Designing a nanobody against a Vibrio DUF1449 family protein

The target is a DUF1449 family protein from Vibrio, or possibly one domain of it.

Target sequence: SFYSSSFLNQHLSSVFLMVSELVSIPVNFYLSLYISAKLLSPLAPLFDKSKAFAKVDFIGMKAKVHSSEVNSQRGEIIVHHNGSEFLLDARILESDAPIEYGNDVVIVSLNKQKKYYIINQ

Starting nanobody: QVQLQESGGGLVQAGGSLRLSCAVSGSIYSIAYADWYRQAPGKQRELVASLYRNGDTDYADSVKGRFTITRDNAKNTVYLQMNSLKPEDTAVYYCHALVGLRYNPDRLDPYWGQGTQVTVSS

This is the structural model for those sequences.
């Protein structure tokens, strides 16, 4: 006796359904990734703007000279704020005397072009 | 236009107290940093007290424990409470502040008051 045509069609139909289900999983996964990526896209500008807000938080704060000195051409300071330490590039005006390691200073302004803070004692 | 005006100076007997005020007028956003200096006749100007944006303070050793610097942001005024005054505290007291203007809050500019005389008699 031979297989009936109906029996072979039944097995082929089951395989087709199984393959269909297996293909739908990666398709749904891909759509989920695509939708997630699109939902996160509008948040990118917020991360850029948060960097700008951080610089404003230091102006007027107390810092300590961390490098051997701060002069008009080089130097680093440390600021303690909200339990964190921040290491910042700092300079003084050319007319001011260099400030040695460990001295307390106040942050007066930010030079945005060269990305350092101006300090005063 | 920003102006700093000191008040509260005058003549007081040794052991007495005075409170100096430094009122900041103008279209300001904030007083982010302030300090008091003093200059006695024939002497160099010296830093007396400092008040930072986050509320930290520093004092000269000669006044530590006797003087207190504070700020009232609602009145845009900085105070120097001076207790247990001594004749050597006699000087002109100057207010100095780093102030942010309303239209440019990212930059602090320095301003000075004209000074107020404090005289402590023995």
């Amino acid at each position: 006796s031979f297989y009936s045509s109906s029996f072979l069609n039944q097995h082929l139909s089951s395989v087709f359904l199984m393959v269909s289900e297996l293909v739908s999983i990666p398709v749904n996964f891909y759509l989920s990734l695509y939708i997630s990526a699109k939902l996160l896209s509008p948040l990118a500008p917020l991360f850029d703007k948060s960097k700008a807000f951080a610089k404003v938080d230091f102006i007027g704060m107390k810092a300590k000279v961390h490098s051997s000195e701060v002069n008009s051409q080089r130097g680093e300071i440390i600021v303690h704020h909200n339990g964190s330490e921040f290491l910042l590039d700092a300079r003084i005006l050319e007319s001011d005397a260099p400030i040695e390691y460990g001295n307390d200073v106040v942050i007066v302004s930010l030079n945005k072009q060269k990305k350092y803070y101006i300090i005063n004692q | 236009q920003v102006q700093l005006q000191e008040s509260g100076g005058g003549l007081v007997q040794a052991g007495g107290s005075l409170r100096l005020s430094c009122a900041v007028s103008g279209s300001i956003y904030s007083i982010a940093y302030a300090d008091w200096y003093r200059q006695a006749p024939g002497k160099q100007r010296e830093l007396v007290a400092s008040l930072y944006r986050n509320g930290d303070t520093d004092y000269a050793d000669s006044v530590k424990g006797r003087f207190t610097i504070t700020r009232d942001n609602a009145k845009n005024t900085v105070y120097l409470q001076m207790n247990s005054l001594k004749p050597e505290d006699t000087a002109v007291y100057y207010c100095h502040a780093l102030v942010g203007l309303r239209y440019n809050p990212d930059r602090l500019d320095p301003y000075w008051g004209q000074g107020t005389q404090v005289t402590v008699s023995s």

The starting design is a single antibody domain of 122 residues, and modelling finds no dependable way to seat it on the target. All structures and binding effects here are computed, not measured, and may be mistaken. Residues are numbered sequentially along each chain, without an antibody numbering scheme. Each trial makes its replacements in the best design so far and is compared with it.

The first trial, R53→D in the binder's CDR2 loop, is predicted to diminish binding. It turns a positive side chain into a negative one, but neither version settles on the target, so there are no contacts to explain the result. R53 stays.

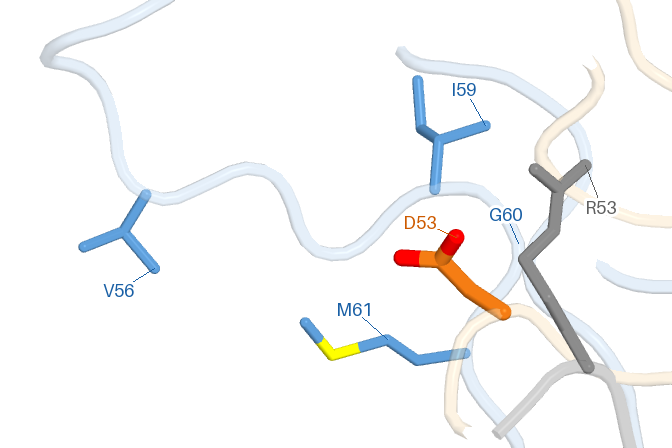
R53→D near target I59, G60 and M61, with the old side chain in gray, the new one in orange and target residues in blue. The close-ups each come from a single predicted structure, whose polar contacts are dashed; only those that persist from model to model count as bonds in the text.

Y33→K, in CDR1, is predicted to boost binding. The nanobody now takes up a defined position, with K33 lying against target V106. Lysine's charged tip sits on a flexible hydrocarbon stem, which may fit beside the valine more easily than a broad aromatic ring. This becomes the best design so far.

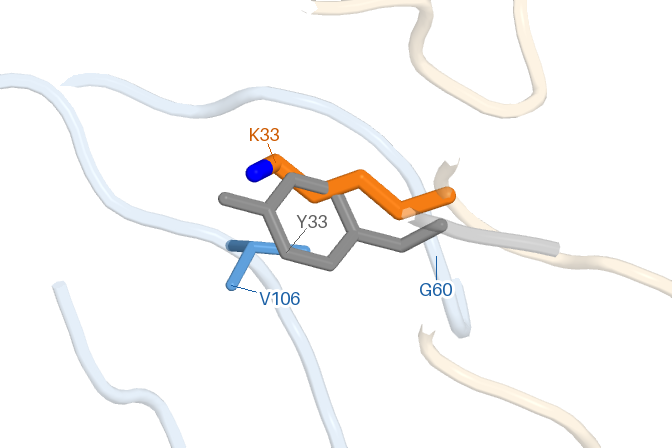
Y33→K with target G60 and V106.

At the same position, K33→R is predicted to diminish binding. Lysine rests on target V106, whereas the arginine variant has no reliable placement. Both are positive, so shape probably matters here: like tyrosine, arginine ends in a wide, flat group. K33 is retained.

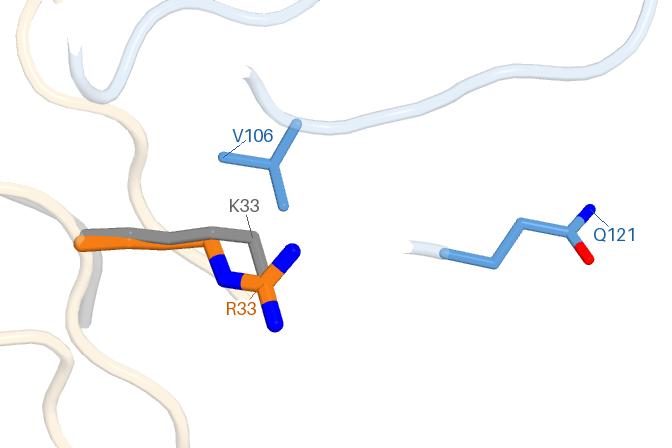
K33→R with target V106 and Q121.

The combination A32→S + D58→P + L108→F is predicted to diminish binding sharply. Beforehand, binder A32 grazes target I59 and G60, binder D58 forms a salt bridge with target K62, and binder L108, in CDR3, lies against target I59 and V108. Afterward the arrangement is uncertain. Losing the salt bridge, constraining the backbone with proline or adding a bulky ring could each contribute, and the set is discarded.

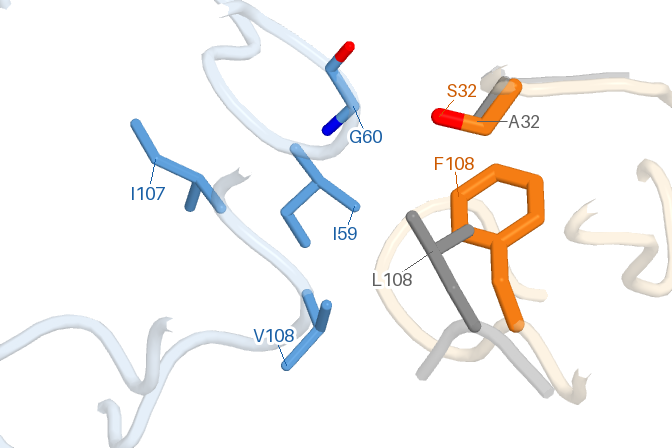
L108→F and A32→S, laid onto the earlier design's pose, with target I59, G60 and V108.

On its own, A32→V in CDR1 is predicted to diminish binding. Alanine only brushes target I59 and G60, which might suggest a gap to fill, yet with valine the complex is no longer well defined. There may be too little room for a branched side chain. Alanine remains.

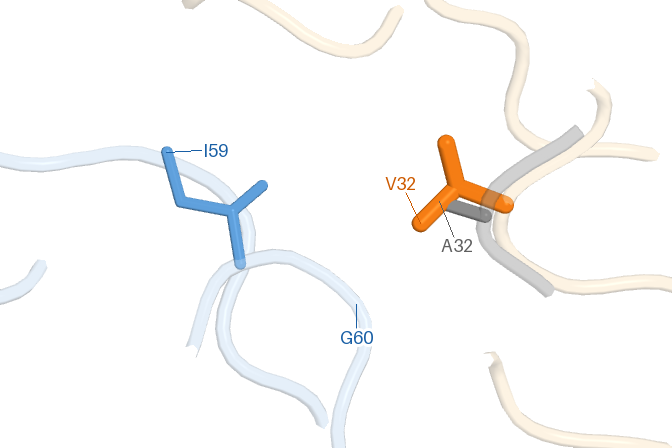
A32→V with target I59 and G60.

For R53→G, the prediction is diminished binding. Binder R53 makes a salt bridge with target D57, hydrogen bonds to the backbone of target I59, and joins target G60 backbone to backbone. Glycine cannot supply the side-chain contacts, which plausibly explains why the variant finds no settled position in this background. It is set aside.

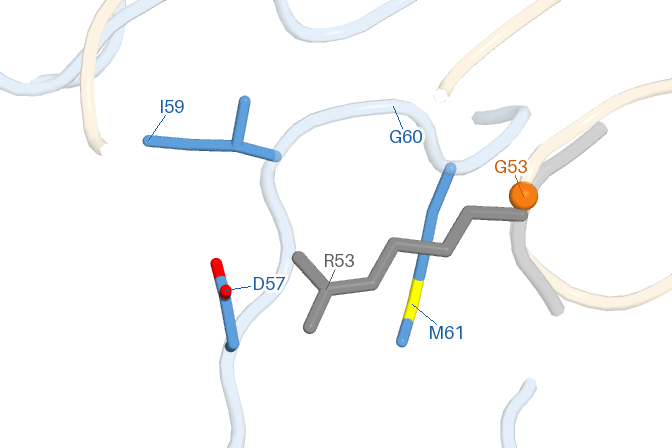
R53→G with target D57, I59, G60 and M61.

Y52→F, in CDR2, is predicted to diminish binding. The tyrosine lies against target K62 and V106, while the phenylalanine variant cannot be placed with confidence. Only a hydroxyl group separates the two, but no hydrogen bond is identified for it, so the contacts leave the loss unexplained. Y52 stays.

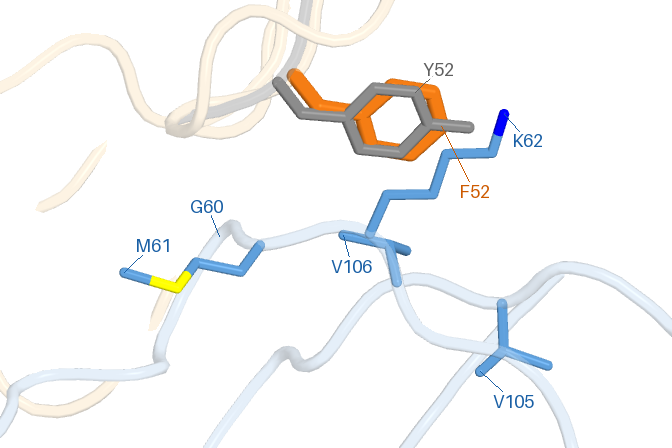
Y52→F with target M61, K62 and V106.

L108→S, in CDR3, is predicted to boost binding. Leucine's nonpolar contacts with target I59 and V108 disappear, but the backbone hydrogen bond to V108 survives, and serine adds its own bond to that residue's backbone. Nearby, binder D106 gains a backbone pairing with target L110, and binder A32 settles against target I59. A small polar side chain seems to let the loop lie closer along the target's strand. S108 is carried forward.

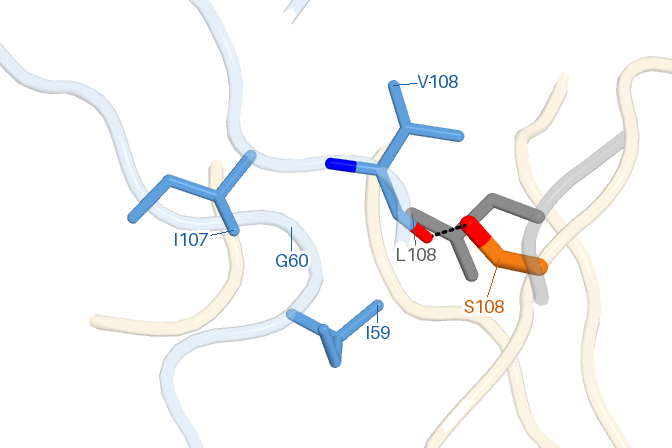
L108→S with target I59, I107 and V108.

With D106→E, predicted binding is essentially unchanged. Both acids form a salt bridge with target K112 and pair with the backbone of target L110. The longer glutamate gives up packing against L110, while binder P105 gains contact with target D57. Either length appears able to present the charge, and D106 is kept.

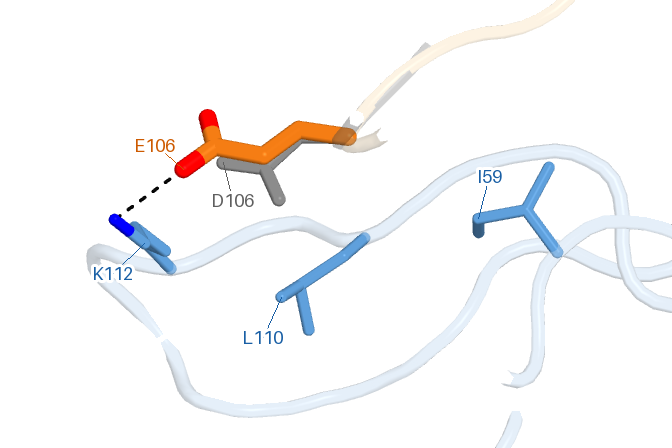
D106→E with target L110 and K112.

Together, Y52→D + R53→Y + R107→N are predicted to diminish binding greatly. Binder Y52 had covered target M61, K62 and V106, and R53 had engaged target D57, I59, G60 and M61, while R107 only skimmed target V108 and S109. No dependable arrangement remains. The two CDR2 changes disturb the most contacts and are the likelier causes, though this trial cannot separate the three. None is kept.

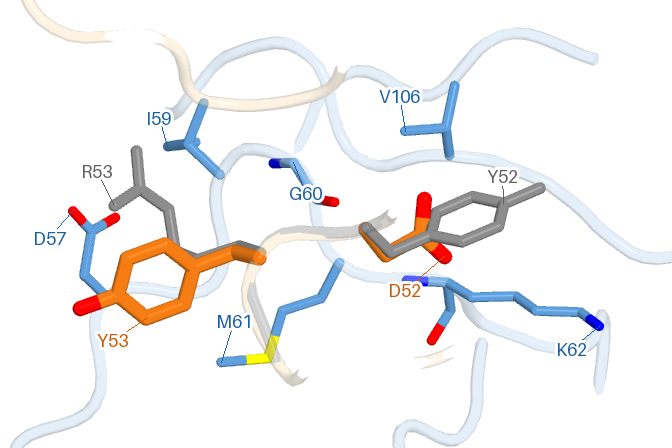
R53→Y and Y52→D, laid onto the earlier design's pose, with target D57, M61, K62 and V106.

N54→F, also in CDR2, is predicted to diminish binding. Asparagine touches target M61 and hydrogen bonds to the backbone of target H80. Phenylalanine keeps the M61 contact and reaches target H81, but its ring cannot make that bond. The added surface apparently fails to repay the lost polar contact, so N54 remains.

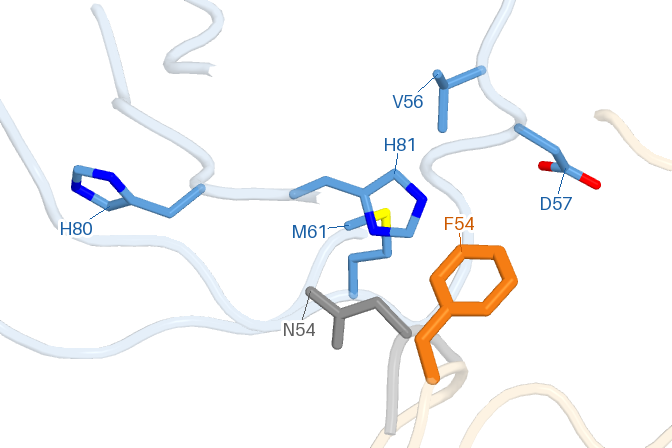
N54→F with target M61, H80 and H81.

A large drop in binding is predicted for S108→M. Serine is held to the backbone of target V108 through both its main chain and its hydroxyl, whereas methionine leaves the nanobody without a clear position. Like the earlier leucine, it is larger and has no hydroxyl, supporting the idea that this spot suits a small hydrogen-bonding group. Serine stays.

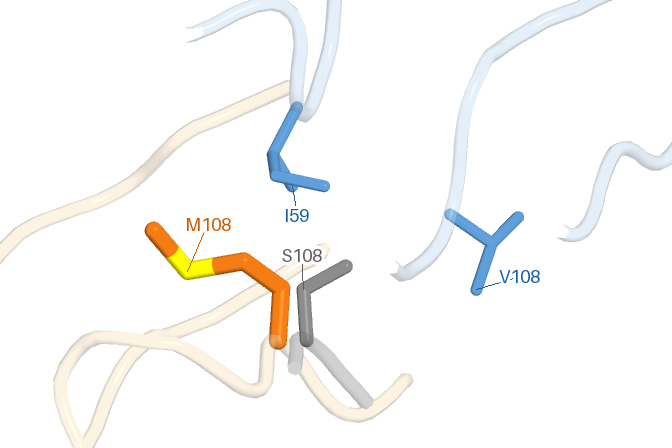
S108→M with target I59 and V108.

Y52→V + P105→I + S108→V is predicted to diminish binding markedly. The set removes the ring that lies on target M61, K62 and V106, a proline that lightly touches target D57 and I59, and the hydroxyl bonded to target V108. The resulting placement is unreliable. The outcome agrees with the single replacements at binder positions 52 and 108, but says little about P105 itself. All three are dropped.

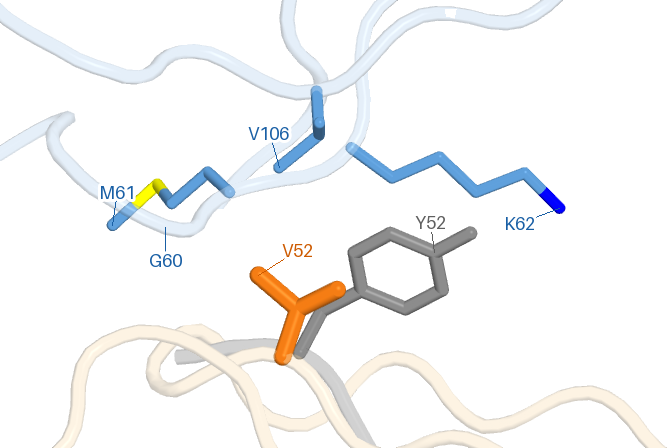
Y52→V in this variant, laid onto the earlier design's pose, with target M61, K62 and V106.

In CDR1, S30→R is predicted to boost binding. Serine has no lasting contact with the target, while the longer, positive arginine reaches target D57 and forms a salt bridge. Binder R53 also gains a hydrogen bond to the backbone of D57. The new charge pair probably helps secure this edge of the interface, and R30 joins the best design so far.

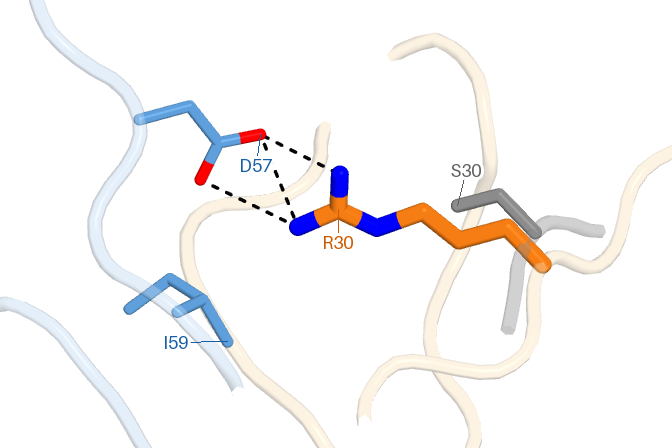
S30→R with target D57 and I59.

A32→G + R53→G + G100→S is predicted to boost binding. Binder G32 gives up alanine's packing on target I59 and just grazes target G60. Binder G53 keeps only the backbone pairing with G60, and S100, in CDR3, newly brushes I59. Meanwhile, binder R30 settles onto I59, binder N54 gains a hydrogen bond to the backbone of target K62, and binder D58 moves away from the like charge of target D104.

R53→G alone was unfavorable earlier, but R30 now offers target D57 another partner, which may make R53 dispensable. Smaller residues may also allow the backbones to approach more closely. No single replacement can take the credit, and all three are carried forward.

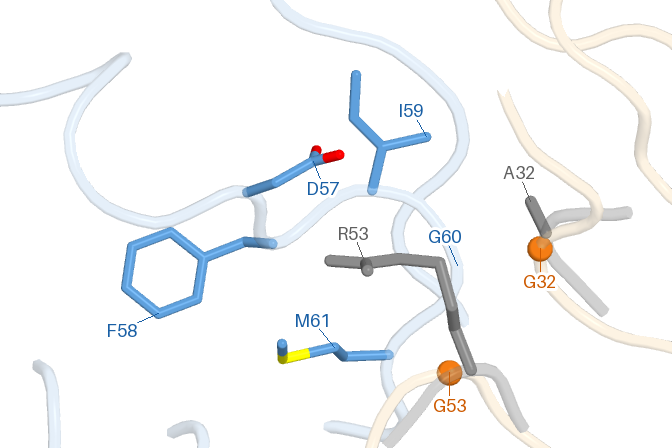
R53→G and A32→G with target D57, I59, G60 and M61.

R30→P is predicted to diminish binding substantially. Arginine's salt bridge with target D57 and its packing on target I59 both vanish, and proline makes no persistent contact in return. With R53 gone, D57 probably depends on R30 for a positive partner, and proline may also distort CDR1. R30 is retained.

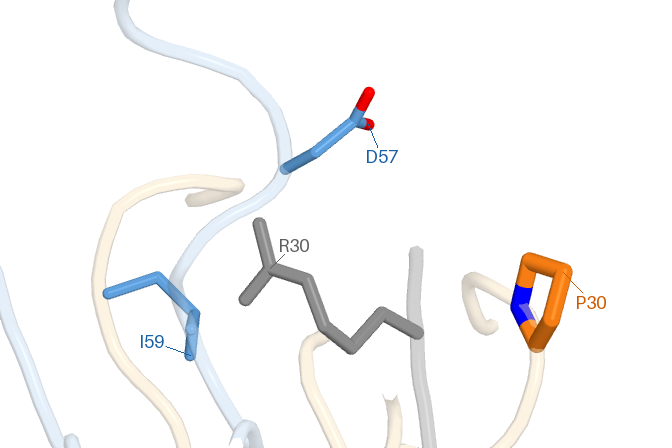
R30→P with target D57 and I59.

D56→L, in CDR2, is predicted to boost binding. Both side chains lie against target K62, so the contacts alone do not explain the gain. The aspartate makes no salt bridge there, however, and binder D58 already pairs with the lysine's charge. Leucine may be the better match for the hydrocarbon stem of K62, and it is kept.

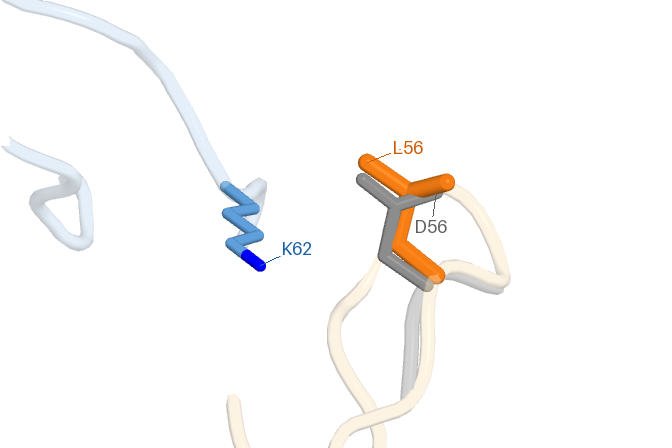
D56→L with target K62.

The best design overall carries S30→R + A32→G + Y33→K + R53→G + D56→L + G100→S + L108→S. It has a confidently modelled interface and is predicted to bind far better than the starting nanobody.

Final sequence: QVQLQESGGGLVQAGGSLRLSCAVSGSIYRIGKADWYRQAPGKQRELVASLYGNGLTDYADSVKGRFTITRDNAKNTVYLQMNSLKPEDTAVYYCHALVSLRYNPDRSDPYWGQGTQVTVSS

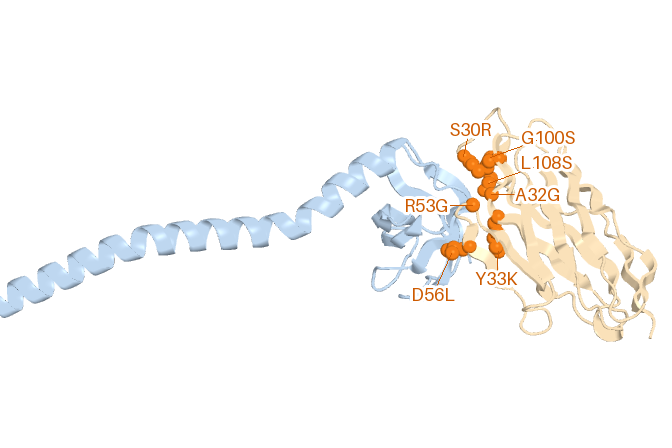
The final complex, with the target in pale blue, the binder in pale orange and side chains that differ from the start as orange spheres.

On this target, the predictions favor a binder that hydrogen bonds to exposed strand backbone. Binder G53 pairs with target G60, N54 bonds to target K62 and H80, S108 to target V108, and D106 to target L110. Positions 54 and 108 do best with compact polar side chains. Between these anchors, binder Y52 covers target M61, K62 and V106, while K33 and L98 also rest on V106. Around them, the favored charges are arginine at binder position 30 for target D57, aspartate at 58 for target K62, and either acid at 106 for target K112. Leucine at 56 adds a nonpolar partner for the stem of K62.

The predictions argue against larger nonpolar residues at binder positions 32, 54 and 108, against tyrosine or arginine at 33, against proline at 30, and against losing Y52, even to phenylalanine. Glycine at 53 is favored only in company, alongside R30, G32 and S100, so a binder should probably not give up one positive partner for target D57 until it has another.